The starting design was a nanobody directed at an anti-sigma factor antagonist from Bacillota. It sat against a mostly helical face of the target, using CDR2, CDR3 and part of its framework. Every structure and outcome described here was computed, and none was measured in an experiment.

Target sequence: MKIEKTVDGTAAMLSLSGSLDALTAGELEAAVAALGEGITDLVLDLEKLEYVSSAGLRQFALAQRRMAGKGSFSLVRVPAFVRDVLTMTGLINHMEVLG

Starting nanobody: QVQLQESGGGLVQAGGSLRLSCAASGTISRILGYGWYRQAPGKEREFVAAIVEDDMKFYADSVKGRFTISRDNAKNTVYLQMNSLKPEDTAVYYCAVLVRDRVTGRVTLYWGQGTQVTVSS

A model of the two together, with the target as the first chain:
């Protein structure tokens, strides 16, 4: 999996490409953990995400929790299949999904 | 194409139990997970429970401790054990299945026709 980071002030965007599964979930966890304390707004750009497993969903939830109280967490450019996964699991009701 | 058949719904008194089943059939490549939703008259469809490939389970707060989701992969079947039923649980219950096509990699969410659960006081 590839993760591209873009930082603008207190906001960070992580652009995910490939498969987010049990083998790659640690890469996302590390990228989120490496964000500086000054980052209050996190956006995950999912346009190039090809697959997400339960391990990946757990990382979305953990990232959301880490941003709680600091600012915001959102998913953008969400592919239809990812939206379906979020819908089936009920996570879509607890996450900010923008487009 | 995938077809879903729910069963196990019916009329039950408050405090009772029901077990819902949903069997997936047709052209099934890889099931990524199952879900249960419900819709009461005049309300939006709401999430109840889900189970994904590694047996990670998700529950709505309103059913935690009372409902248990499980599956039988050999039968492509998901179950919802509903205990301590309340009148508020009255709804049409829908199963959902998320399937990944082995050739194209396309992921599709299929919905069942629904089964009525009625809990009387």
């Amino acid at each position: 999996m590839k993760i591209e980071k873009t930082v603008d002030g207190t906001a960070a965007m992580l652009s995910l490409s490939g498969s987010l599964d049990a083998l790659t979930a640690g890469e996302l966890e590390a990228a989120v953990a490496a964000l500086g304390e000054g980052i209050t707004d996190l956006v995950l750009d999912l346009e190039k995400l090809e697959y997400v497993s339960s391990a990946g969903l757990r990382q979305f939830a953990l990232a959301q929790r880490r941003m709680a109280g600091k600012g915001s967490f959102s998913l953008v450019r969400v592919p239809a299949f990812v939206r379906d996964v979020l819908t089936m699991t009920g996570l879509i009701n607890h996450m900010e999904v923008l487009g | 194409q995938v077809q879903l058949q729910e069963s196990g719904g019916g009329l039950v008194q408050a405090g009772g139990s029901l077990r819902l089943s949903c069997a997936a059939s047709g052209t099934i490549s890889r099931i990524l997970g199952y879900g249960w939703y419900r819709q009461a008259p005049g309300k939006e469809r709401e999430f109840v429970a889900a189970i994904v490939e590694d047996d990670m389970k998700f529950y709505a707060d309103s059913v935690k401790g009372r409902f248990t989701i499980s599956r039988d992969n050999a039968k492509n079947t998901v179950y919802l054990q509903m205990n301590s039923l309340k009148p508020e649980d009255t709804a049409v219950y829908y199963c959902a299945v998320l399937v990944r096509d082995r050739v194209t990699g396309r992921v599709t969410l299929y919905w069942g026709q629904g089964t009525q659960v009625t809990v009387s006081s």

Residues are numbered sequentially along each chain, not by an antibody scheme. The binder's framework residues Tyr37 and Phe47 lay against the target's Thr87, Thr89 and Gly90. CDR2 reached across to the target's Tyr51 and Ser54, while CDR3 covered the helix carrying Phe81, Asp84, Val85 and Met88. Each mutant was made from, and compared with, the best design so far, called the baseline.

The first mutant had threonine in place of Asp54 and tyrosine in place of Leu98. Asp54, in CDR2, had hydrogen-bonded to the target's Ser54, and Leu98, in CDR3, had packed against its Asp84, Val85 and Met88. With both installed, the binder was predicted to be far inferior. No reliable pose emerged. A lost polar contact or crowding by the ring could have been responsible, but the two changes were not separated here.

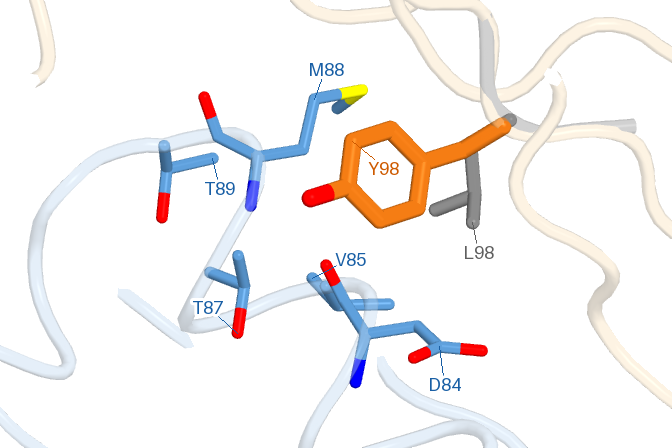
Tyrosine in place of Leu98, overlaid on the baseline pose near the target's Asp84, Val85 and Met88, with the old side chain gray, the new one orange and target residues blue. Each close-up shows one of several predicted models, with close polar atoms joined by dashes; the text goes by what most predictions agree on, which may be fewer bonds.

Valine in place of Asp54 came next, changing only the partner of the target's Ser54. The modelled complex seemed much more loosely bound, and its arrangement was uncertain. Valine's side chain cannot hydrogen-bond, so it probably left the serine hydroxyl unsatisfied.

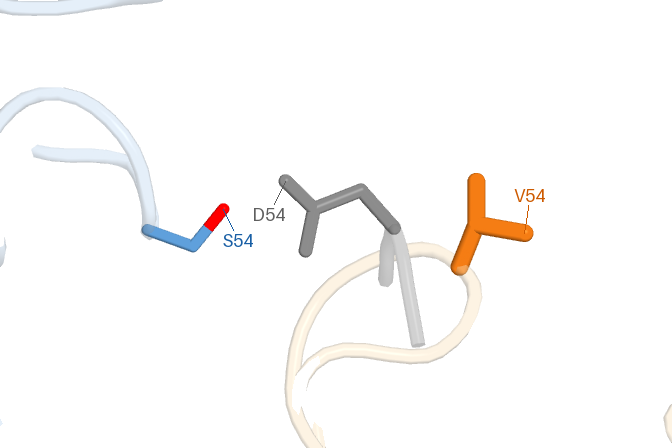
Valine in place of Asp54, overlaid on the baseline pose beside the target's Ser54.

Another CDR2 mutant carried isoleucine in place of Ala50, whose methyl group rested on the target's Thr89. It underperformed the baseline in the prediction and could not be placed with confidence. The space over Thr89 may have been too shallow for a larger, branched side chain.

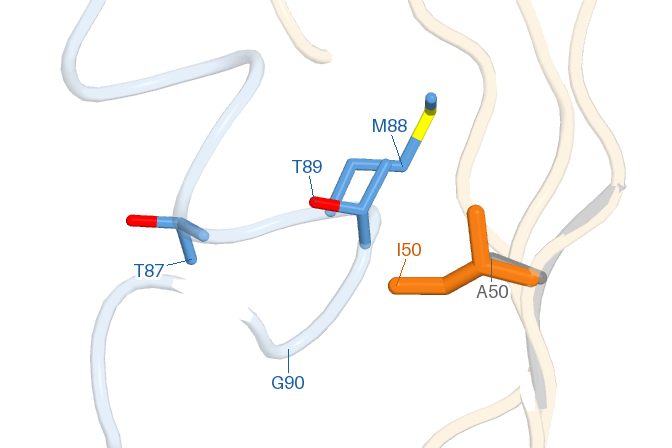
Isoleucine in place of Ala50, overlaid on the baseline pose near the target's Thr87, Met88, Thr89 and Gly90.

Serine in place of Asp54 revisited the hydrogen bond to the target's Ser54. This binder was predicted to be inferior, again without a dependable pose. Serine cost less than valine, but a hydroxyl apparently could not substitute for the reach or charge of the carboxylate.

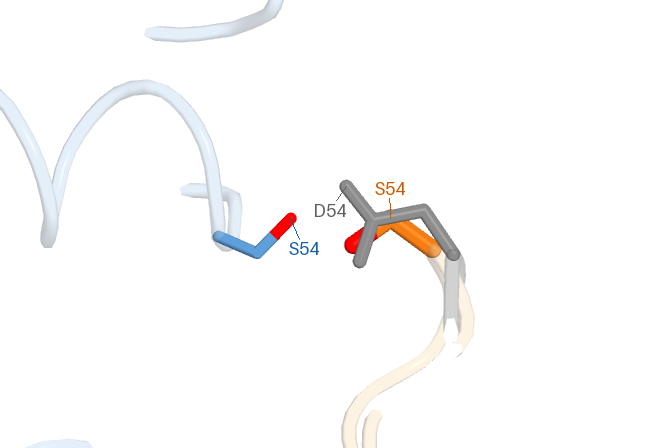
Serine in place of Asp54, overlaid on the baseline pose next to the target's Ser54.

Serine in place of Leu32 was combined with isoleucine in place of Val52. Leu32, in CDR1, had grazed the target's Tyr51, and Val52, in CDR2, had leaned on its Ser54. The computed complex seemed about as tightly bound, so the baseline stayed. The pose shifted, bringing Ile52 onto the target's Asp84, Val85 and Met88 and leaving Ser32 just brushing Asp84. The framework gained contacts with Met88, but the binder's Asp54 lost its hydrogen bond. Gains and losses plausibly cancelled.

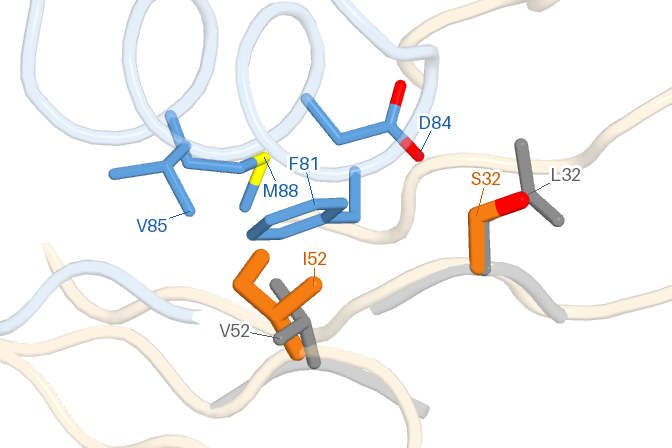
Isoleucine in place of Val52 and serine in place of Leu32, with the old binder overlaid on the new pose near the target's Phe81, Asp84, Val85 and Met88.

Methionine in place of Glu53 altered the CDR2 residue that hydrogen-bonded to the target's Tyr51. The mutant fell far short of the baseline in the prediction and had no trustworthy pose. This position probably needed a polar tip, which methionine lacks.

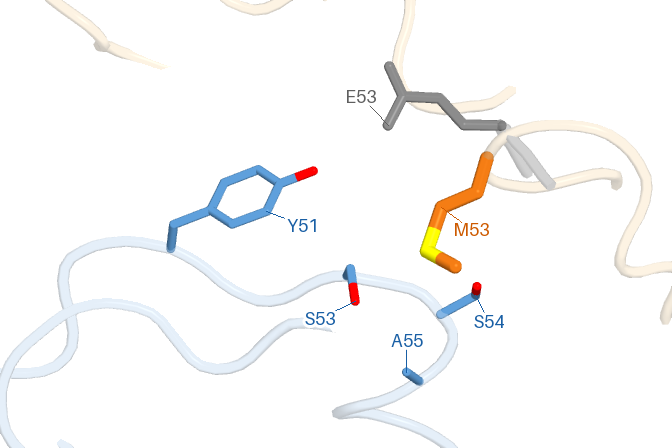
Methionine in place of Glu53, overlaid on the baseline pose near the target's Tyr51, Ser53, Ser54 and Ala55.

The next mutant had glutamine in place of Arg30 and proline in place of Leu109. Arg30, in CDR1, had only skimmed the target's Tyr51, while Leu109, in CDR3, had packed on its Asp84 and Met88. The binder was predicted to be roughly equivalent, and neither change was kept. Gln30 remained peripheral and Pro109 hardly reached Asp84. A new hydrogen bond from the binder's Tyr37 to the backbone of Met88 may have offset the lost packing.

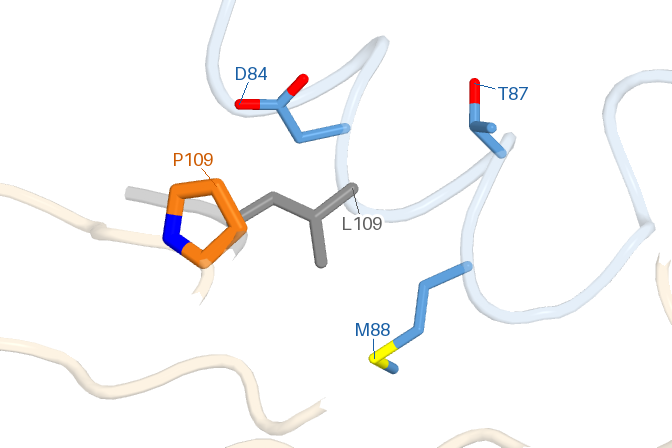
Proline in place of Leu109, near the target's Asp84, Thr87 and Met88.

Lysine in place of Leu32 was then tried alone, at the position in light contact with the target's Tyr51. The modelled complex seemed more tightly bound, and this mutant became the baseline. In a shifted pose, Lys32 packed against the target's Asp84 and formed a salt bridge with it. The binder's Tyr37 moved its hydrogen bond from the backbone of Thr87 to that of Met88, and its Phe47 and Val52 also settled on Met88. The serine-bearing mutant had made similar framework contacts without a gain, which suggested that the charge pairing mattered.

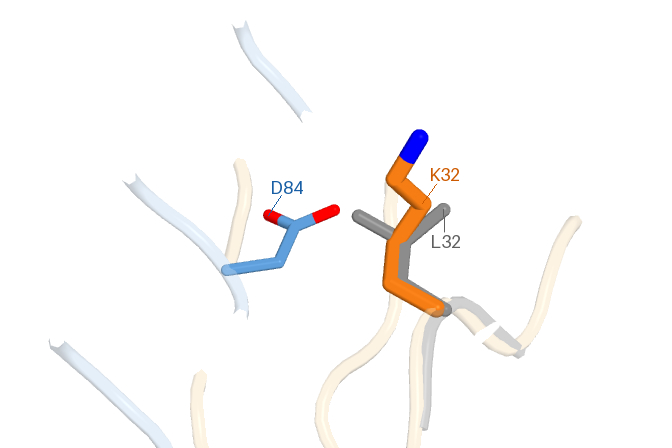
Lysine in place of Leu32 beside the target's Asp84, with the old binder overlaid on the new pose.

Arginine in place of Glu53 followed. In the new baseline, the glutamate lay close to the like charge of the target's Asp84. The mutant was predicted to outperform the baseline and was carried forward. Arg53 hydrogen-bonded to the backbone of the target's Glu50 and packed on its Phe81, while the binder's Met56 gained contact with the target's Val52 and Phe81. The binder's Arg100 took over the Asp84 salt bridge from Lys32. Arginine likely helped by removing repulsion and supplying a long side chain that could both pack and hydrogen-bond.

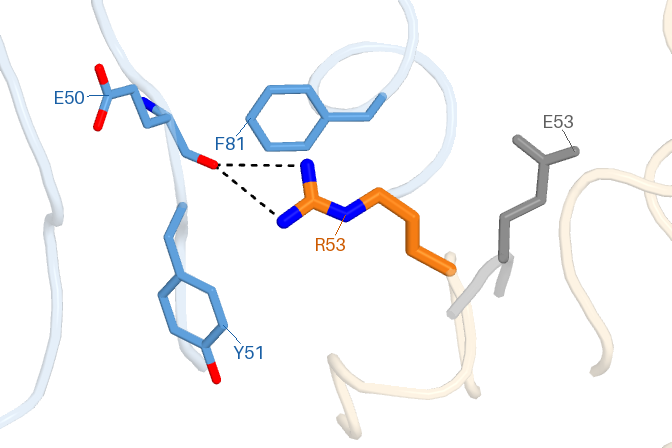
Arginine in place of Glu53, near the target's Glu50, Tyr51 and Phe81.

Serine in place of Gly33 added a side chain where CDR1 just met the target's Met88. With it installed, the binder was expected to be inferior. Ser33 was still only in marginal contact with Met88, so the contacts did not explain the decline. A hydroxyl may have been poorly suited to that nonpolar neighbor.

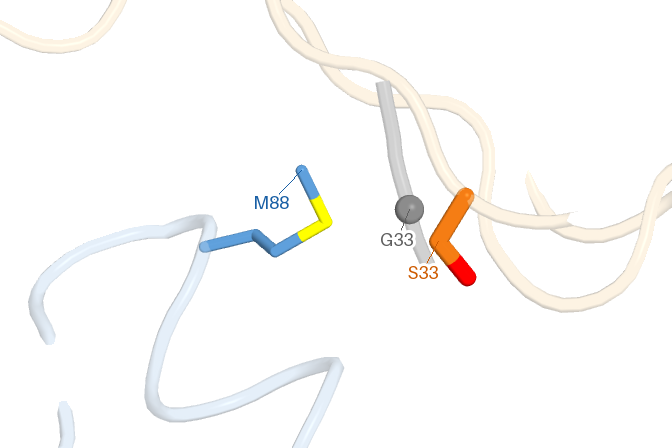
Serine in place of Gly33, beside the target's Met88.

Leucine in place of Phe58 changed a CDR2 ring that by now spanned the target's Val52, Ser53, Ser54, Leu57, Val85 and Thr89. The predicted complex seemed more loosely bound. Leu58 kept most of these neighbors but lost the target's Val52 and Ser54, and the binder's Met56 also lost Val52. A new hydrogen bond from the backbone of the binder's Tyr59 to the target's Ser54 did not compensate. Leucine was probably too small to cover this broad patch.

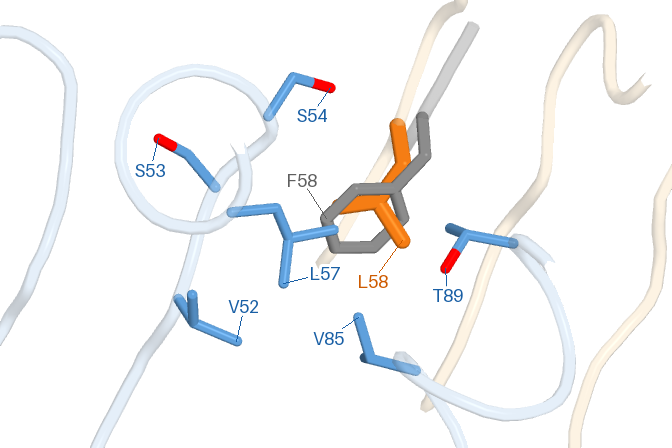
Leucine in place of Phe58, among the target's Val52, Ser53, Ser54, Leu57, Val85 and Thr89.

Tyrosine in place of Phe58 put a hydroxyl on the ring covering that same patch. It about matched the baseline in the prediction, and phenylalanine stayed. Tyr58 preserved most of the packing and hydrogen-bonded to the backbone of the target's Val52. However, the binder's Arg53 lost its bond to Glu50 and Met56 slipped off Val52, so the exchange was apparently even.

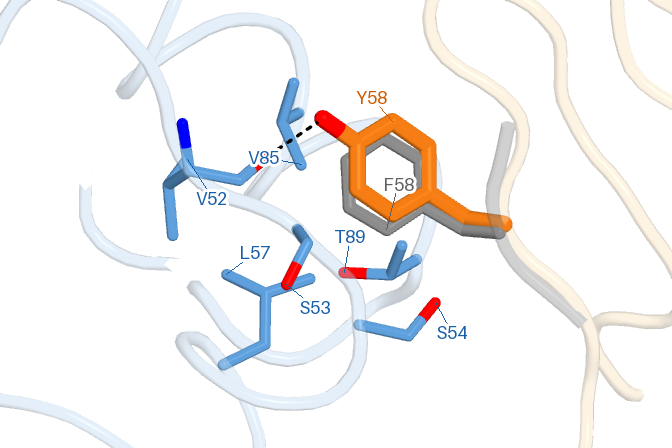
Tyrosine in place of Phe58, with the target's Val52, Ser53, Ser54, Leu57, Val85 and Thr89.

Isoleucine in place of Tyr34 was paired with asparagine in place of Leu98. Tyr34, in CDR1, had lightly touched the target's Met88, and Leu98 had packed on its Asp84, Thr87 and Met88. The binder was computed to be inferior. Ile34 remained at the fringe and Asn98 retained only Met88, although the binder's Arg100 gained contact with the target's Ala80. Reduced nonpolar packing at position 98 was a plausible cause, but neither change was tested alone.

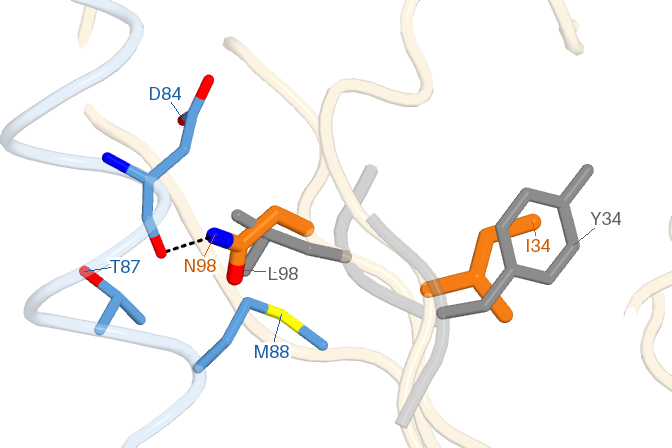
Asparagine in place of Leu98 and isoleucine in place of Tyr34, near the target's Asp84, Thr87 and Met88.

Another pair put alanine in place of Gly33 and isoleucine in place of Leu109, both of which had made only glancing contact with the target's Met88. The modelled complex seemed more tightly bound, and both changes entered the baseline. Ala33 packed on Met88, while Ile109 just brushed Thr87 and Met88. A methyl group may have filled a small gap that serine's hydroxyl did not suit, though the credit belonged to the pair.

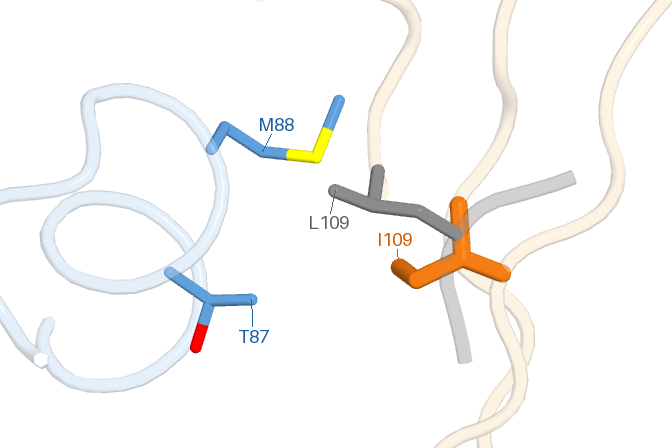
Isoleucine in place of Leu109, near the target's Thr87 and Met88.

Proline in place of Phe58 returned to the residue lying across the target's Ser53, Ser54, Leu57, Val85 and Thr89. It was predicted to underperform the baseline. Pro58 reached only Val85 and Thr89. Elsewhere, the binder's Val52 met the target's Asp84 and the binder's Asp61 formed a salt bridge with the target's Arg58, but these apparently could not make up for the aromatic ring.

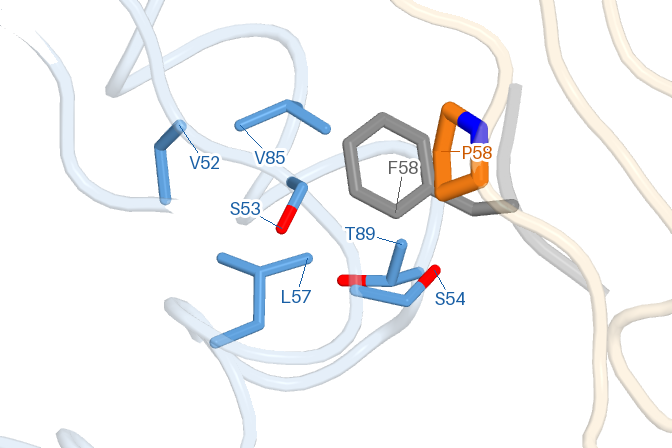
Proline in place of Phe58, near the target's Val52, Ser53, Ser54, Leu57, Val85 and Thr89.

Glycine in place of Phe58 removed the side chain from that patch altogether. The binder was predicted to be far inferior and found no convincing pose. Together with the leucine, tyrosine and proline mutants, this suggested that the site depended on broad side-chain coverage.

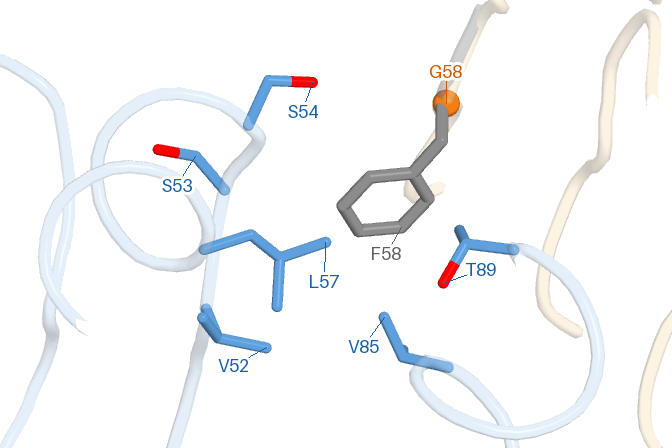
Glycine in place of Phe58, overlaid on the baseline pose by the target's Val52, Ser53, Ser54, Leu57, Val85 and Thr89.

A CDR1 mutant carried aspartate in place of both Lys32 and Gly35, which lay at the edge of the target's Asp84 and Met88, respectively. The computed complex seemed much more loosely bound, with no reliable pose. Asp32 may have repelled Asp84, and Asp35 may have forced a charge against Met88, but their effects could not be told apart.

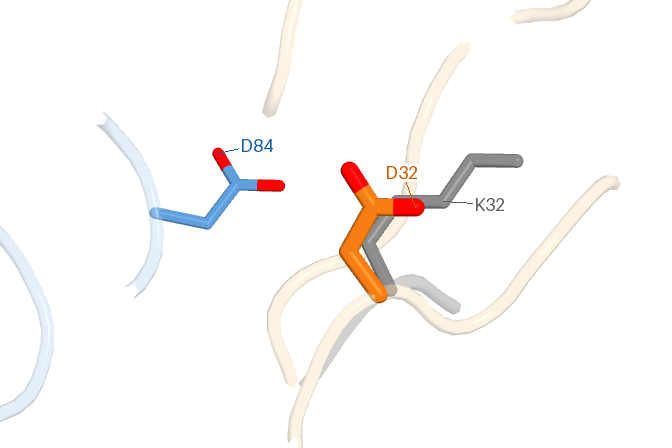
Aspartate in place of Lys32, overlaid on the baseline pose beside the target's Asp84.

The best design overall had lysine in place of Leu32, alanine in place of Gly33, arginine in place of Glu53 and isoleucine in place of Leu109. It was predicted to be far better than the start, with a confidently modelled interface.

Final nanobody: QVQLQESGGGLVQAGGSLRLSCAASGTISRIKAYGWYRQAPGKEREFVAAIVRDDMKFYADSVKGRFTISRDNAKNTVYLQMNSLKPEDTAVYYCAVLVRDRVTGRVTIYWGQGTQVTVSS

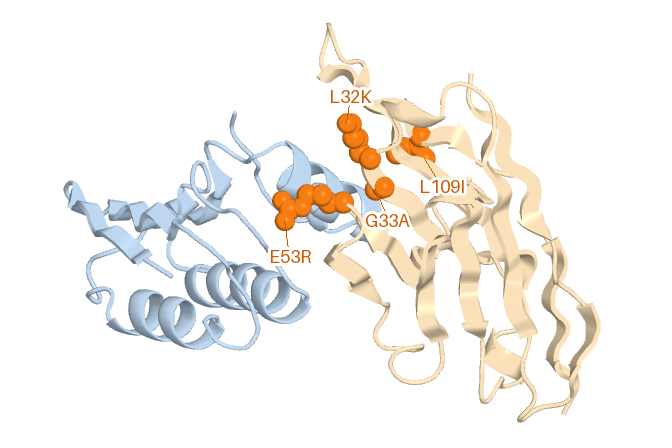
The final complex, with the target pale blue, the binder pale orange and the side chains that differ from the start shown as orange spheres.

The predictions favored nonpolar packing around the target's Met88, supplied by the binder's Ala33, Tyr37, Phe47 and Leu98, with Tyr37 also hydrogen-bonding to the backbone. They favored an aromatic ring, phenylalanine or tyrosine, at binder position 58, spanning the target's Ser53, Ser54, Leu57, Val85 and Thr89. Alongside it, the binder's Val52 and Met56 covered Val85, and Met56 extended to Tyr51 and Phe81. They also favored positive charge around the target's Asp84: Arg100 made the final salt bridge, and Arg53 replaced a nearby acid while bonding to the backbone of Glu50.

The predictions disfavored acidic side chains near the target's Asp84 and smaller residues at binder position 58. Serine at position 33 also fared poorly, as did, in the starting pose, added bulk at 50, methionine at 53 and replacement of Asp54. Leu98 seemed best left alone, although it was only ever changed together with another residue.